Target: DUF3293 domain-containing protein from Vibrio

Target sequence: MVIEQTLWDAYKAIFFFVDKKLSFSQFCVITAWNPNSIRCSVHKNKSANKALENDLLQYRYESILAGSRDKMWTEESYAVVLSRLDSTKLAKKYRQNAIYYVQNDRIYLIPCVDCGRAEIQIGRFSQRVIDLRYGKK

Starting minibinder sequence: EEFSFPGFFGYFILIYRFLASRNKEFKKLVKNAKDKKQKKKVYLLMIDALEKKPEEIKEYLIKNEGMSESDADENIKDTMEFAKKMRKRLQ

In silico complex, binder last:
Amino acid sequence: MVIEQTLWDAYKAIFFFVDKKLSFSQFCVITAWNPNSIRCSVHKNKSANKALENDLLQYRYESILAGSRDKMWTEESYAVVLSRLDSTKLAKKYRQNAIYYVQNDRIYLIPCVDCGRAEIQIGRFSQRVIDLRYGKK
Amino acid sequence: EEFSFPGFFGYFILIYRFLASRNKEFKKLVKNAKDKKQKKKVYLLMIDALEKKPEEIKEYLIKNEGMSESDADENIKDTMEFAKKMRKRLQ
């Protein structure tokens, strides 16, 4: 599987948008939107996320939006208290090329396909999270 | 700190693949694009290709990416609308 460098660079520039502070500090960020990073209709993406949410019912999770800083590209996502291994297994089920894992305020970008790319640390969650409550109006 | 244009690539990955499969020089240009100005040029070339060759891109999406005709039509329509907004932003 090939992940183009420009796509990987987009993954590294991620921002997260919340409407309240998350109640946990170690979690993955996962979505079922846009399998294989190919944009799908909102209807298909919302349906895929309903299936993902059913898989999450036994865990602590909260809704989160992931995307570019300017929100030109966003995906409705979940922040989920899961192990790294379980997070990767779940991402593969929904054909996601990569996930984010947050631990000790650091964000790790983890490939979920055999693409020759290694997991990398891409920055701090506290510097990549935007609280939408203060930007509304 | 400056950020790359990640929002563009989410919409244009398929246009990139169309061009790269047909043009080794474009693939090389993308590989060698390192600064913001060079990356902006790459995105503008993808926008130009979409505007000039939408029917060829639709055929590529169906044949090579396995899209249904309706999904390909929707993708191209949405990408065209987005490209208009982004061309203004990149100018």

All structures and binding effects described here were predicted by computation, and none was measured experimentally.

## Mutant 1: F9L+Y11F

Binder loop residue F9 rested on target T6 and L7, and Y11, in the binder's first helix, lay against target R39. Predicted binding was essentially unchanged, so the starting design remained the parent sequence. L9 touched only T6 on the target. F11 contacted target R39 and W73, suggesting that the tyrosine hydroxyl was dispensable here.

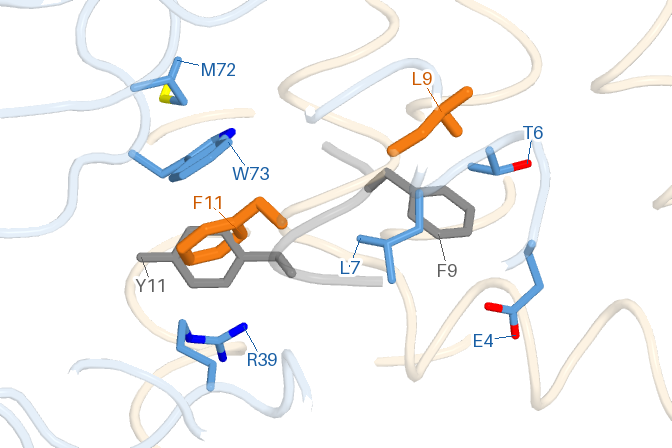
Y11F and F9L near target T6, L7, R39 and W73, with old side chains gray, new ones orange and target residues blue. In every panel, a dashed line is a polar contact in that particular model; the discussion ignores those that don't recur across predictions.

## Mutant 2: I13M+K31E+M67E

In the binder, I13 of the first helix packed against target E4, K31 of the second helix had no stable contact, and loop residue M67 grazed target I38. The modelled interaction stayed about as strong. The binder shifted, bringing M13 onto target L7 and its R17 and E65 onto target I38, while E31 and E67 made little or no contact.

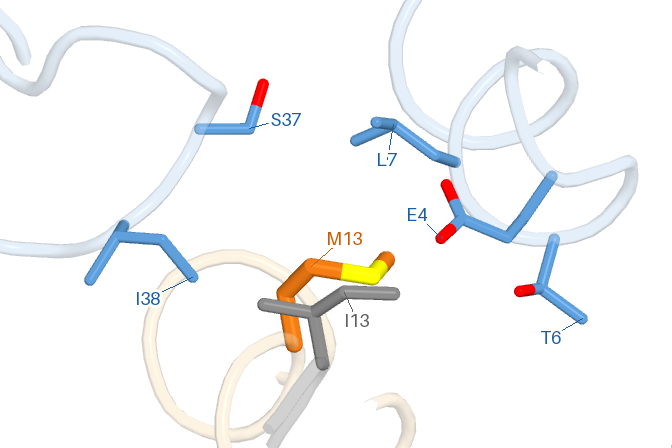
I13M beside target E4, L7 and I38.

## Mutant 3: K31E+N75H+R89K

Binder K31 had no lasting partner. In the fifth helix, N75 brushed target R39, while R89 formed a salt bridge with target D70 and lay on target M72. The mutant was predicted to bind about as well as the parent sequence. E31 and H75 made no stable contact and K89 lost the bridge, which therefore seemed to contribute little.

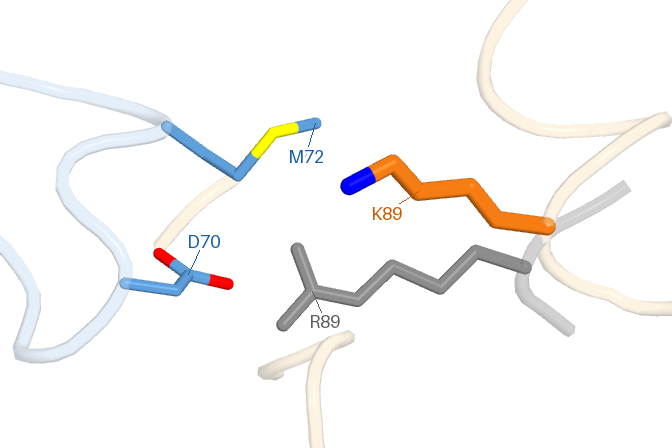
R89K with target D70 and M72.

## Mutant 4: F3Y+I13F

Binder loop residue F3 had no persistent contact, and I13 touched target E4. By the model, this mutant was less likely to bind, and it was dropped. No reliable binding arrangement emerged, so contacts could not explain the loss.

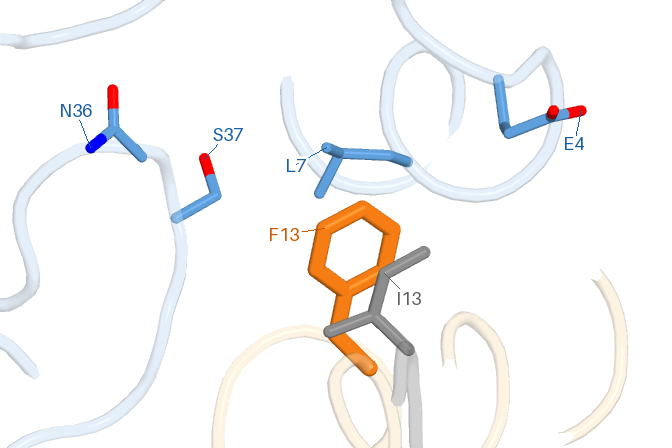
I13F near target E4, L7, N36 and S37.

## Mutant 5: F3L+F9A+R89F

Binder F3 lacked a stable partner, F9 covered target T6 and L7, and R89 engaged target D70 and M72. The modelled interaction hardly changed. L3 stayed unengaged, A9 only skimmed the surface, and F89 retained packing on target M72. Binder F8 moved onto target T6, perhaps compensating for the ring removed next to it.

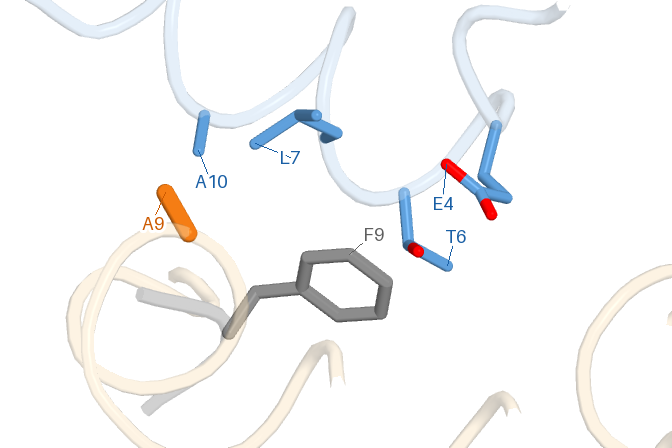
F9A beside target T6, L7 and A10.

## Mutant 6: G7A+G10P+K31E

Binder G7, in the opening loop, and G10, in the first helix, both grazed target W73, with G7 also near target S68; K31 had no stable contact. This mutant was predicted to bind better and became the parent sequence.

A7 packed on target S68 and hydrogen-bonded through its backbone to target W73. P10 settled against target L7, A10 and W73, and binder N75 gained a hydrogen bond to the backbone of target R39. Replacing the glycines probably added nonpolar surface and stiffened this segment, although neither change was tested alone. K31E, also present in two neutral mutants, was a less likely cause.

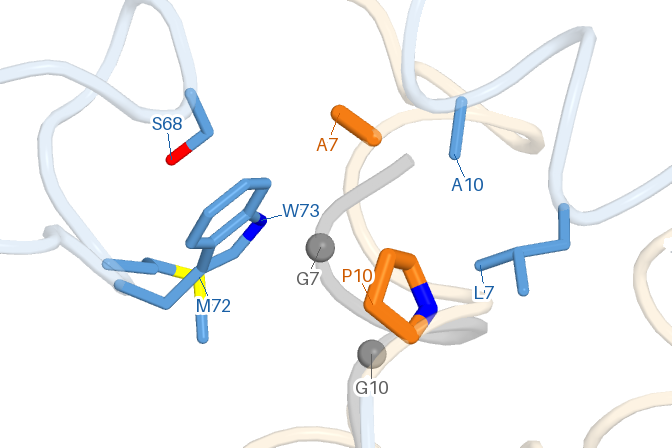
G10P and G7A with target L7, A10, S68 and W73.

## Mutant 7: P6R+F9M

In the binder's opening loop, P6 now touched target D9, and F9 still lay on target T6 and L7. Predicted binding matched that of the parent sequence, which was kept. Both replacements preserved these contacts, and R6 formed no salt bridge with target D9 despite their opposite charges.

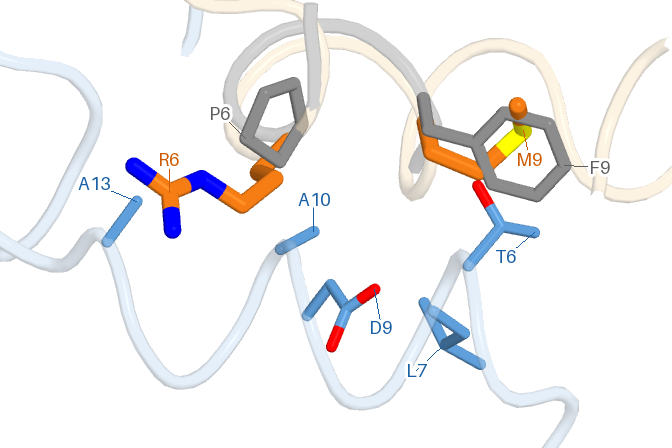
F9M and P6R near target T6, L7 and D9.

## Mutant 8: F8M+N75H+R89K

Binder F8 and R89 both contacted target M72, R89 also paired with target D70, and N75 bonded to the backbone of target R39. The model found binding about equally likely. M8 lost its contact, but H75 still hydrogen-bonded to target R39 and K89 kept the salt bridge, so similar polar chemistry apparently sufficed.

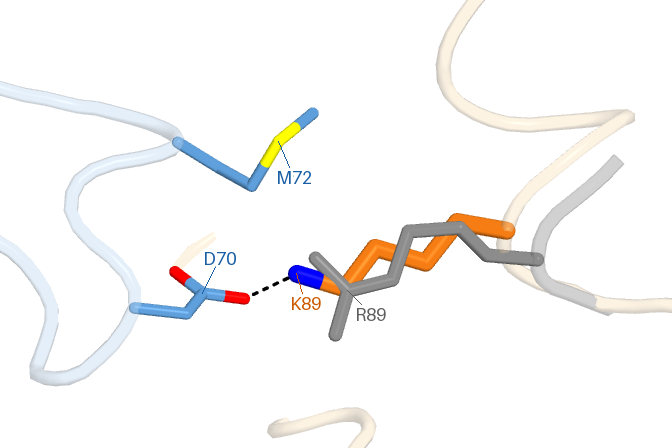
R89K alongside target D70 and M72.

## Mutant 9: P10L+Y11D+D71E

Binder P10 sat against target L7, A10 and W73, Y11 against target R39 and W73, and fifth-helix D71 formed a salt bridge with target K44. The modelled interaction got weaker, and the mutations were discarded.

L10 and E71 kept their partners, while D11 gained a salt bridge to target R39 and a hydrogen bond to target W73. Elsewhere, however, binder A7 and F82 lost their packing and R89 its bridge. The new polar bonds may not have repaid those losses or the removal of proline's rigidity.

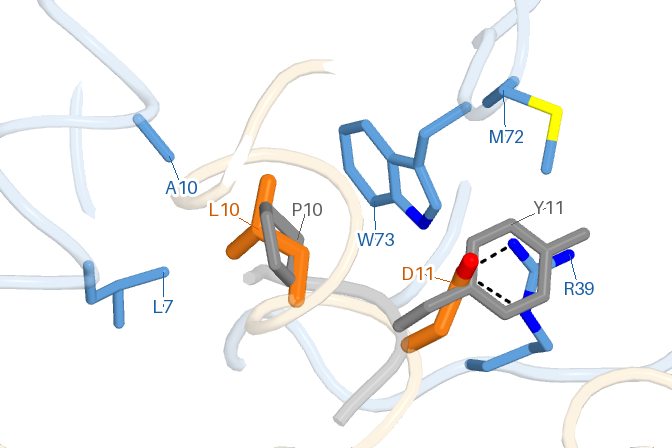
P10L and Y11D with target L7, A10, R39 and W73.

## Mutant 10: D71Q+R89I

Binder D71 and R89 formed salt bridges with target K44 and D70, respectively. With both neutralized, the design was predicted to bind worse and was not retained. Q71 made no stable contact, I89 kept only target M72, and binder N75 lost its hydrogen bond. Since mutant 5 had tolerated an uncharged residue at binder position 89, losing D71 was the likelier cause.

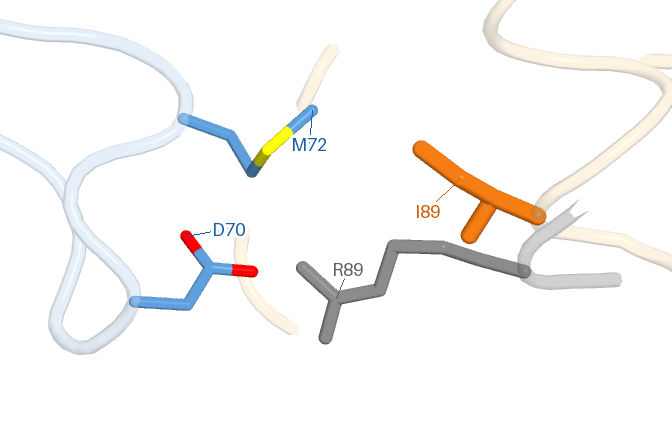
R89I near target D70 and M72.

## Mutant 11: I13M+N75H+T79L

Binder I13 packed on target E4 and L7, while N75 and T79, both in the fifth helix, hydrogen-bonded to target R39. Binding became less likely by the model, leaving the parent sequence in place. M13 reached target L7, S37 and I38, and H75 kept its bond, but L79 had no lasting contact. I13M and N75H had each appeared in neutral mutants, which pointed tentatively to the missing threonine hydroxyl.

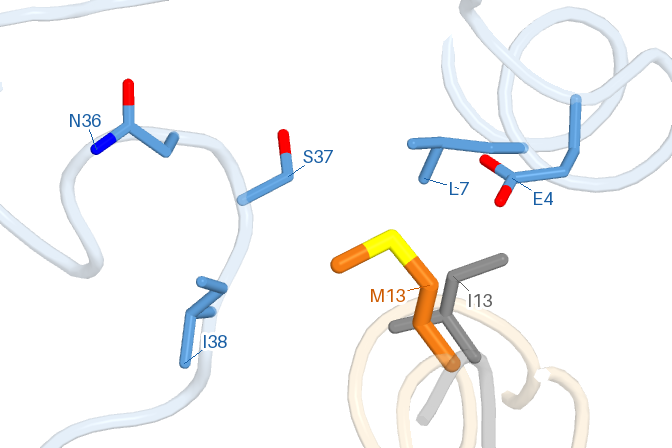
I13M with target E4, L7, S37 and I38.

## Mutant 12: A7H+I13F

Binder A7 touched target S68 and bonded to target W73, and I13 lay on target E4 and L7. The result was a weaker modelled interaction, and the mutant was set aside. H7 only grazed target W73. F13 kept its partners, but binder R17 lost its salt bridge to target E4. Either larger side chain may have crowded the interface.

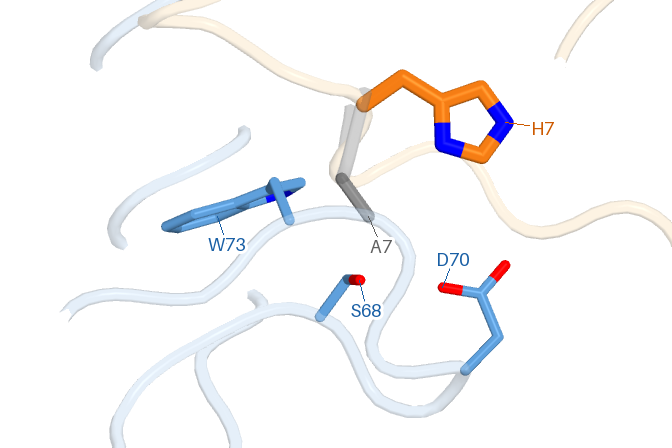
A7H beside target S68, D70 and W73.

## Mutant 13: F8H+Y11S+K85Q

Binder F8 packed on target M72, fifth-helix K85 brushed the same residue, and Y11 contacted target R39 and W73. Predicted binding stayed level, and the parent sequence was retained. H8 and S11 hydrogen-bonded to target D70 and R39, respectively, while binder H8, Q85 and M86 packed on target M72. These contacts may have offset the loss of the tyrosine ring.

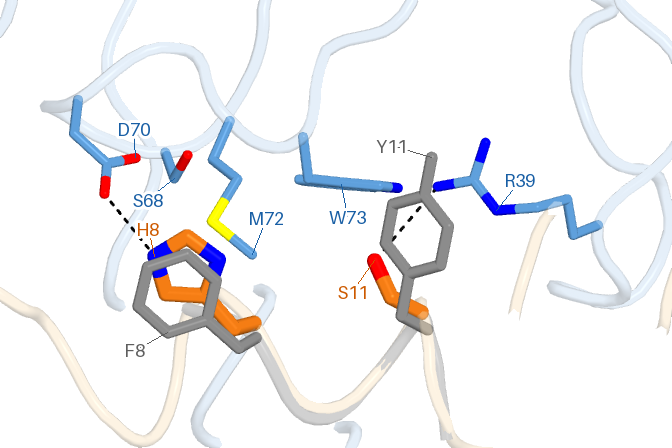
F8H and Y11S with target R39, D70, M72 and W73.

## Mutant 14: F9P+M86F

Binder F9 rested on target T6 and L7, whereas fifth-helix M86 no longer had a stable contact. The modelled interaction got much stronger, and this mutant became the parent sequence.

F86 packed on target M72, a favorable pairing of an aromatic ring with methionine, while P9 merely skimmed target W73. The binder shifted, giving up packing by its A7, F8 and E74, and its previously unengaged F3 settled on target A13, F15 and R128. Proline may have redirected the loop toward this patch, but the two mutations were not separated.

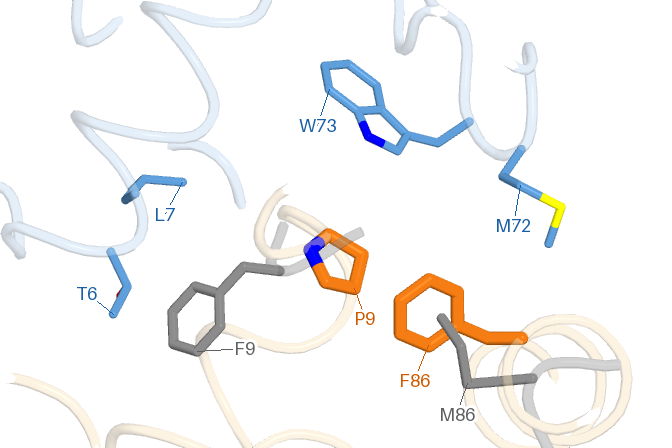
F9P and M86F near target T6, L7, M72 and W73.

## Mutant 15: Y11Q+Y16L

In the binder's first helix, Y11 lay against target R39 and W73, and Y16 against target E4. The mutant was predicted to bind far worse and was discarded. Q11 kept the same partners and L16 moved to target I3 and T6, but binder F3 left its patch entirely. One or both tyrosines may have supported the arrangement that placed it there.

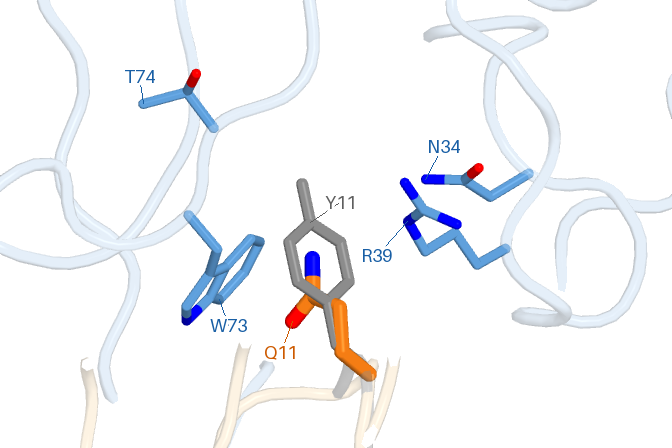
Y11Q beside target R39 and W73.

## Mutant 16: L14I+R89G

First-helix L14 of the binder packed on target I38, and R89 engaged target D70 and M72. The modelled interaction was comparable, so the parent sequence stood. I14 preserved the hydrophobic contact, G89 made none, and binder F86 lost contact with target M72. This again suggested that R89 was optional, and that F86 packing alone did not account for the gain in mutant 14.

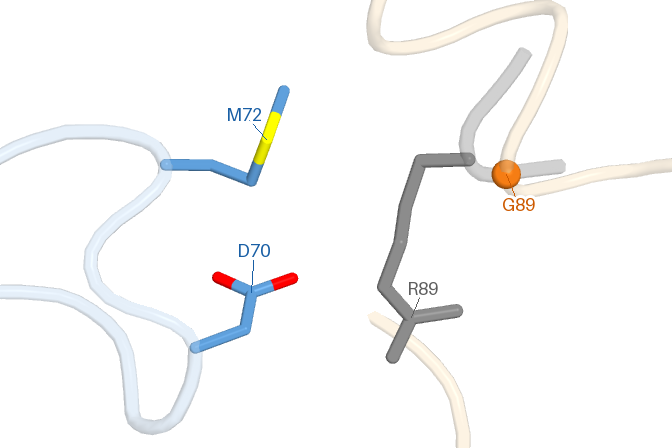
R89G near target D70 and M72.

## Mutant 17: Y11L+F82W

Binder Y11 contacted target R39 and W73, and fifth-helix F82 packed on target M72. By the model, the mutant was much less likely to bind, and it was dropped. It yielded no dependable complex, so the loss could not be traced to either the missing ring at position 11 or the larger one at position 82.

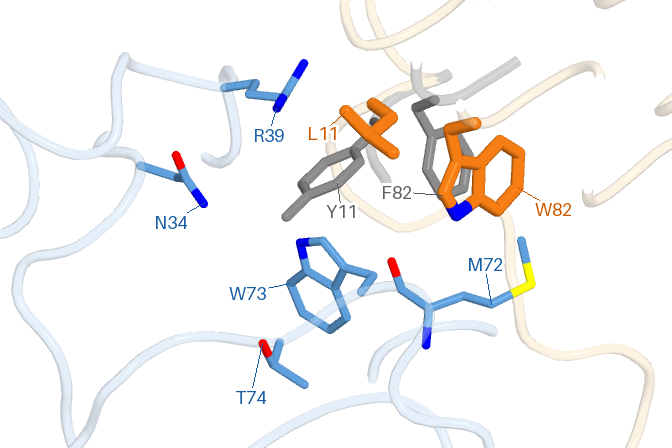
Y11L and F82W with target R39, M72 and W73.

## Mutant 18: Y11N+R89K

Binder Y11 packed on target R39 and W73, and R89 paired with target D70 and touched target M72. Predicted binding was much worse, and the parent sequence was kept. N11 lost target W73, and binder D78 lost its hydrogen bond to target R39. K89 preserved its contacts and had been tolerated before, making Y11N the probable cause.

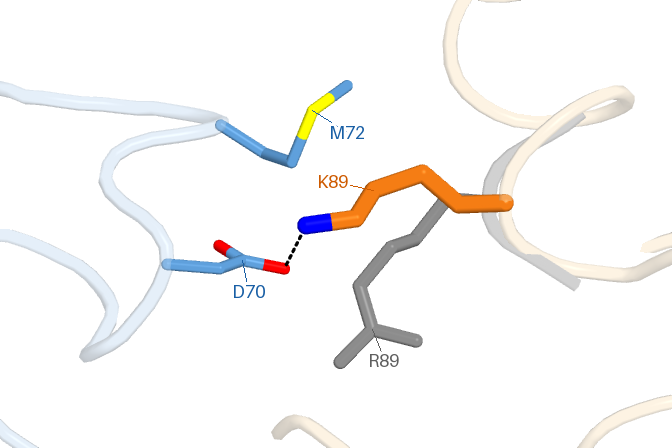
R89K beside target D70 and M72.

## Best design and interface preferences

The best design was mutant 14, which carried G7A+F9P+G10P+K31E+M86F and was predicted to bind far better than the starting minibinder.

Final sequence: EEFSFPAFPPYFILIYRFLASRNKEFKKLVENAKDKKQKKKVYLLMIDALEKKPEEIKEYLIKNEGMSESDADENIKDTMEFAKKFRKRLQ

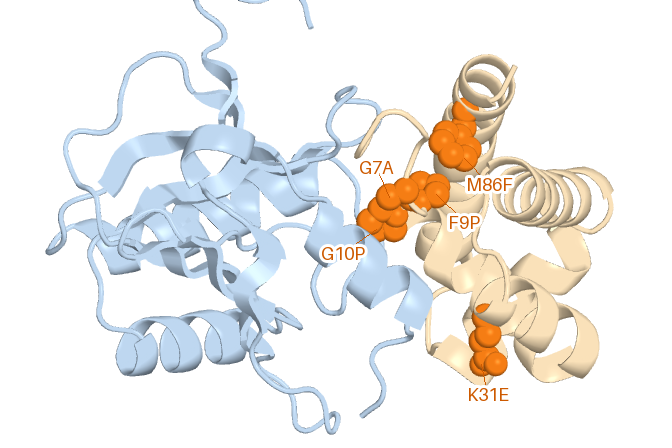
The final complex, with the target pale blue, the binder pale orange and side chains that differ from the start as orange spheres.

The predictions favored a rigid start to the binder's first helix, with small A7 and prolines at positions 9 and 10, though these gains came from combined mutations. Nonpolar side chains carried much of the interface: binder F3 on target A13, F15 and R128, P10 on target L7, A10 and W73, I13 on target E4 and L7, leucine or isoleucine at position 14 on target I38, and F82 and F86 on target M72. An aromatic ring at binder position 11, against target R39 and W73, was the safest choice. Serine was tolerated once, but every mutant with aspartate, glutamine, leucine or asparagine there was predicted to bind worse.

Among polar contacts, the predictions favored keeping binder D71 opposite target K44, R17 opposite target E4, and hydrogen-bonding residues at positions 75, 78 and 79 around target R39. The salt bridge from binder R89 to target D70 appeared expendable. The changes to avoid, all judged in combination with others, were bulky rings at binder positions 7 and 13, tryptophan at 82, and leucine at 16 or 79.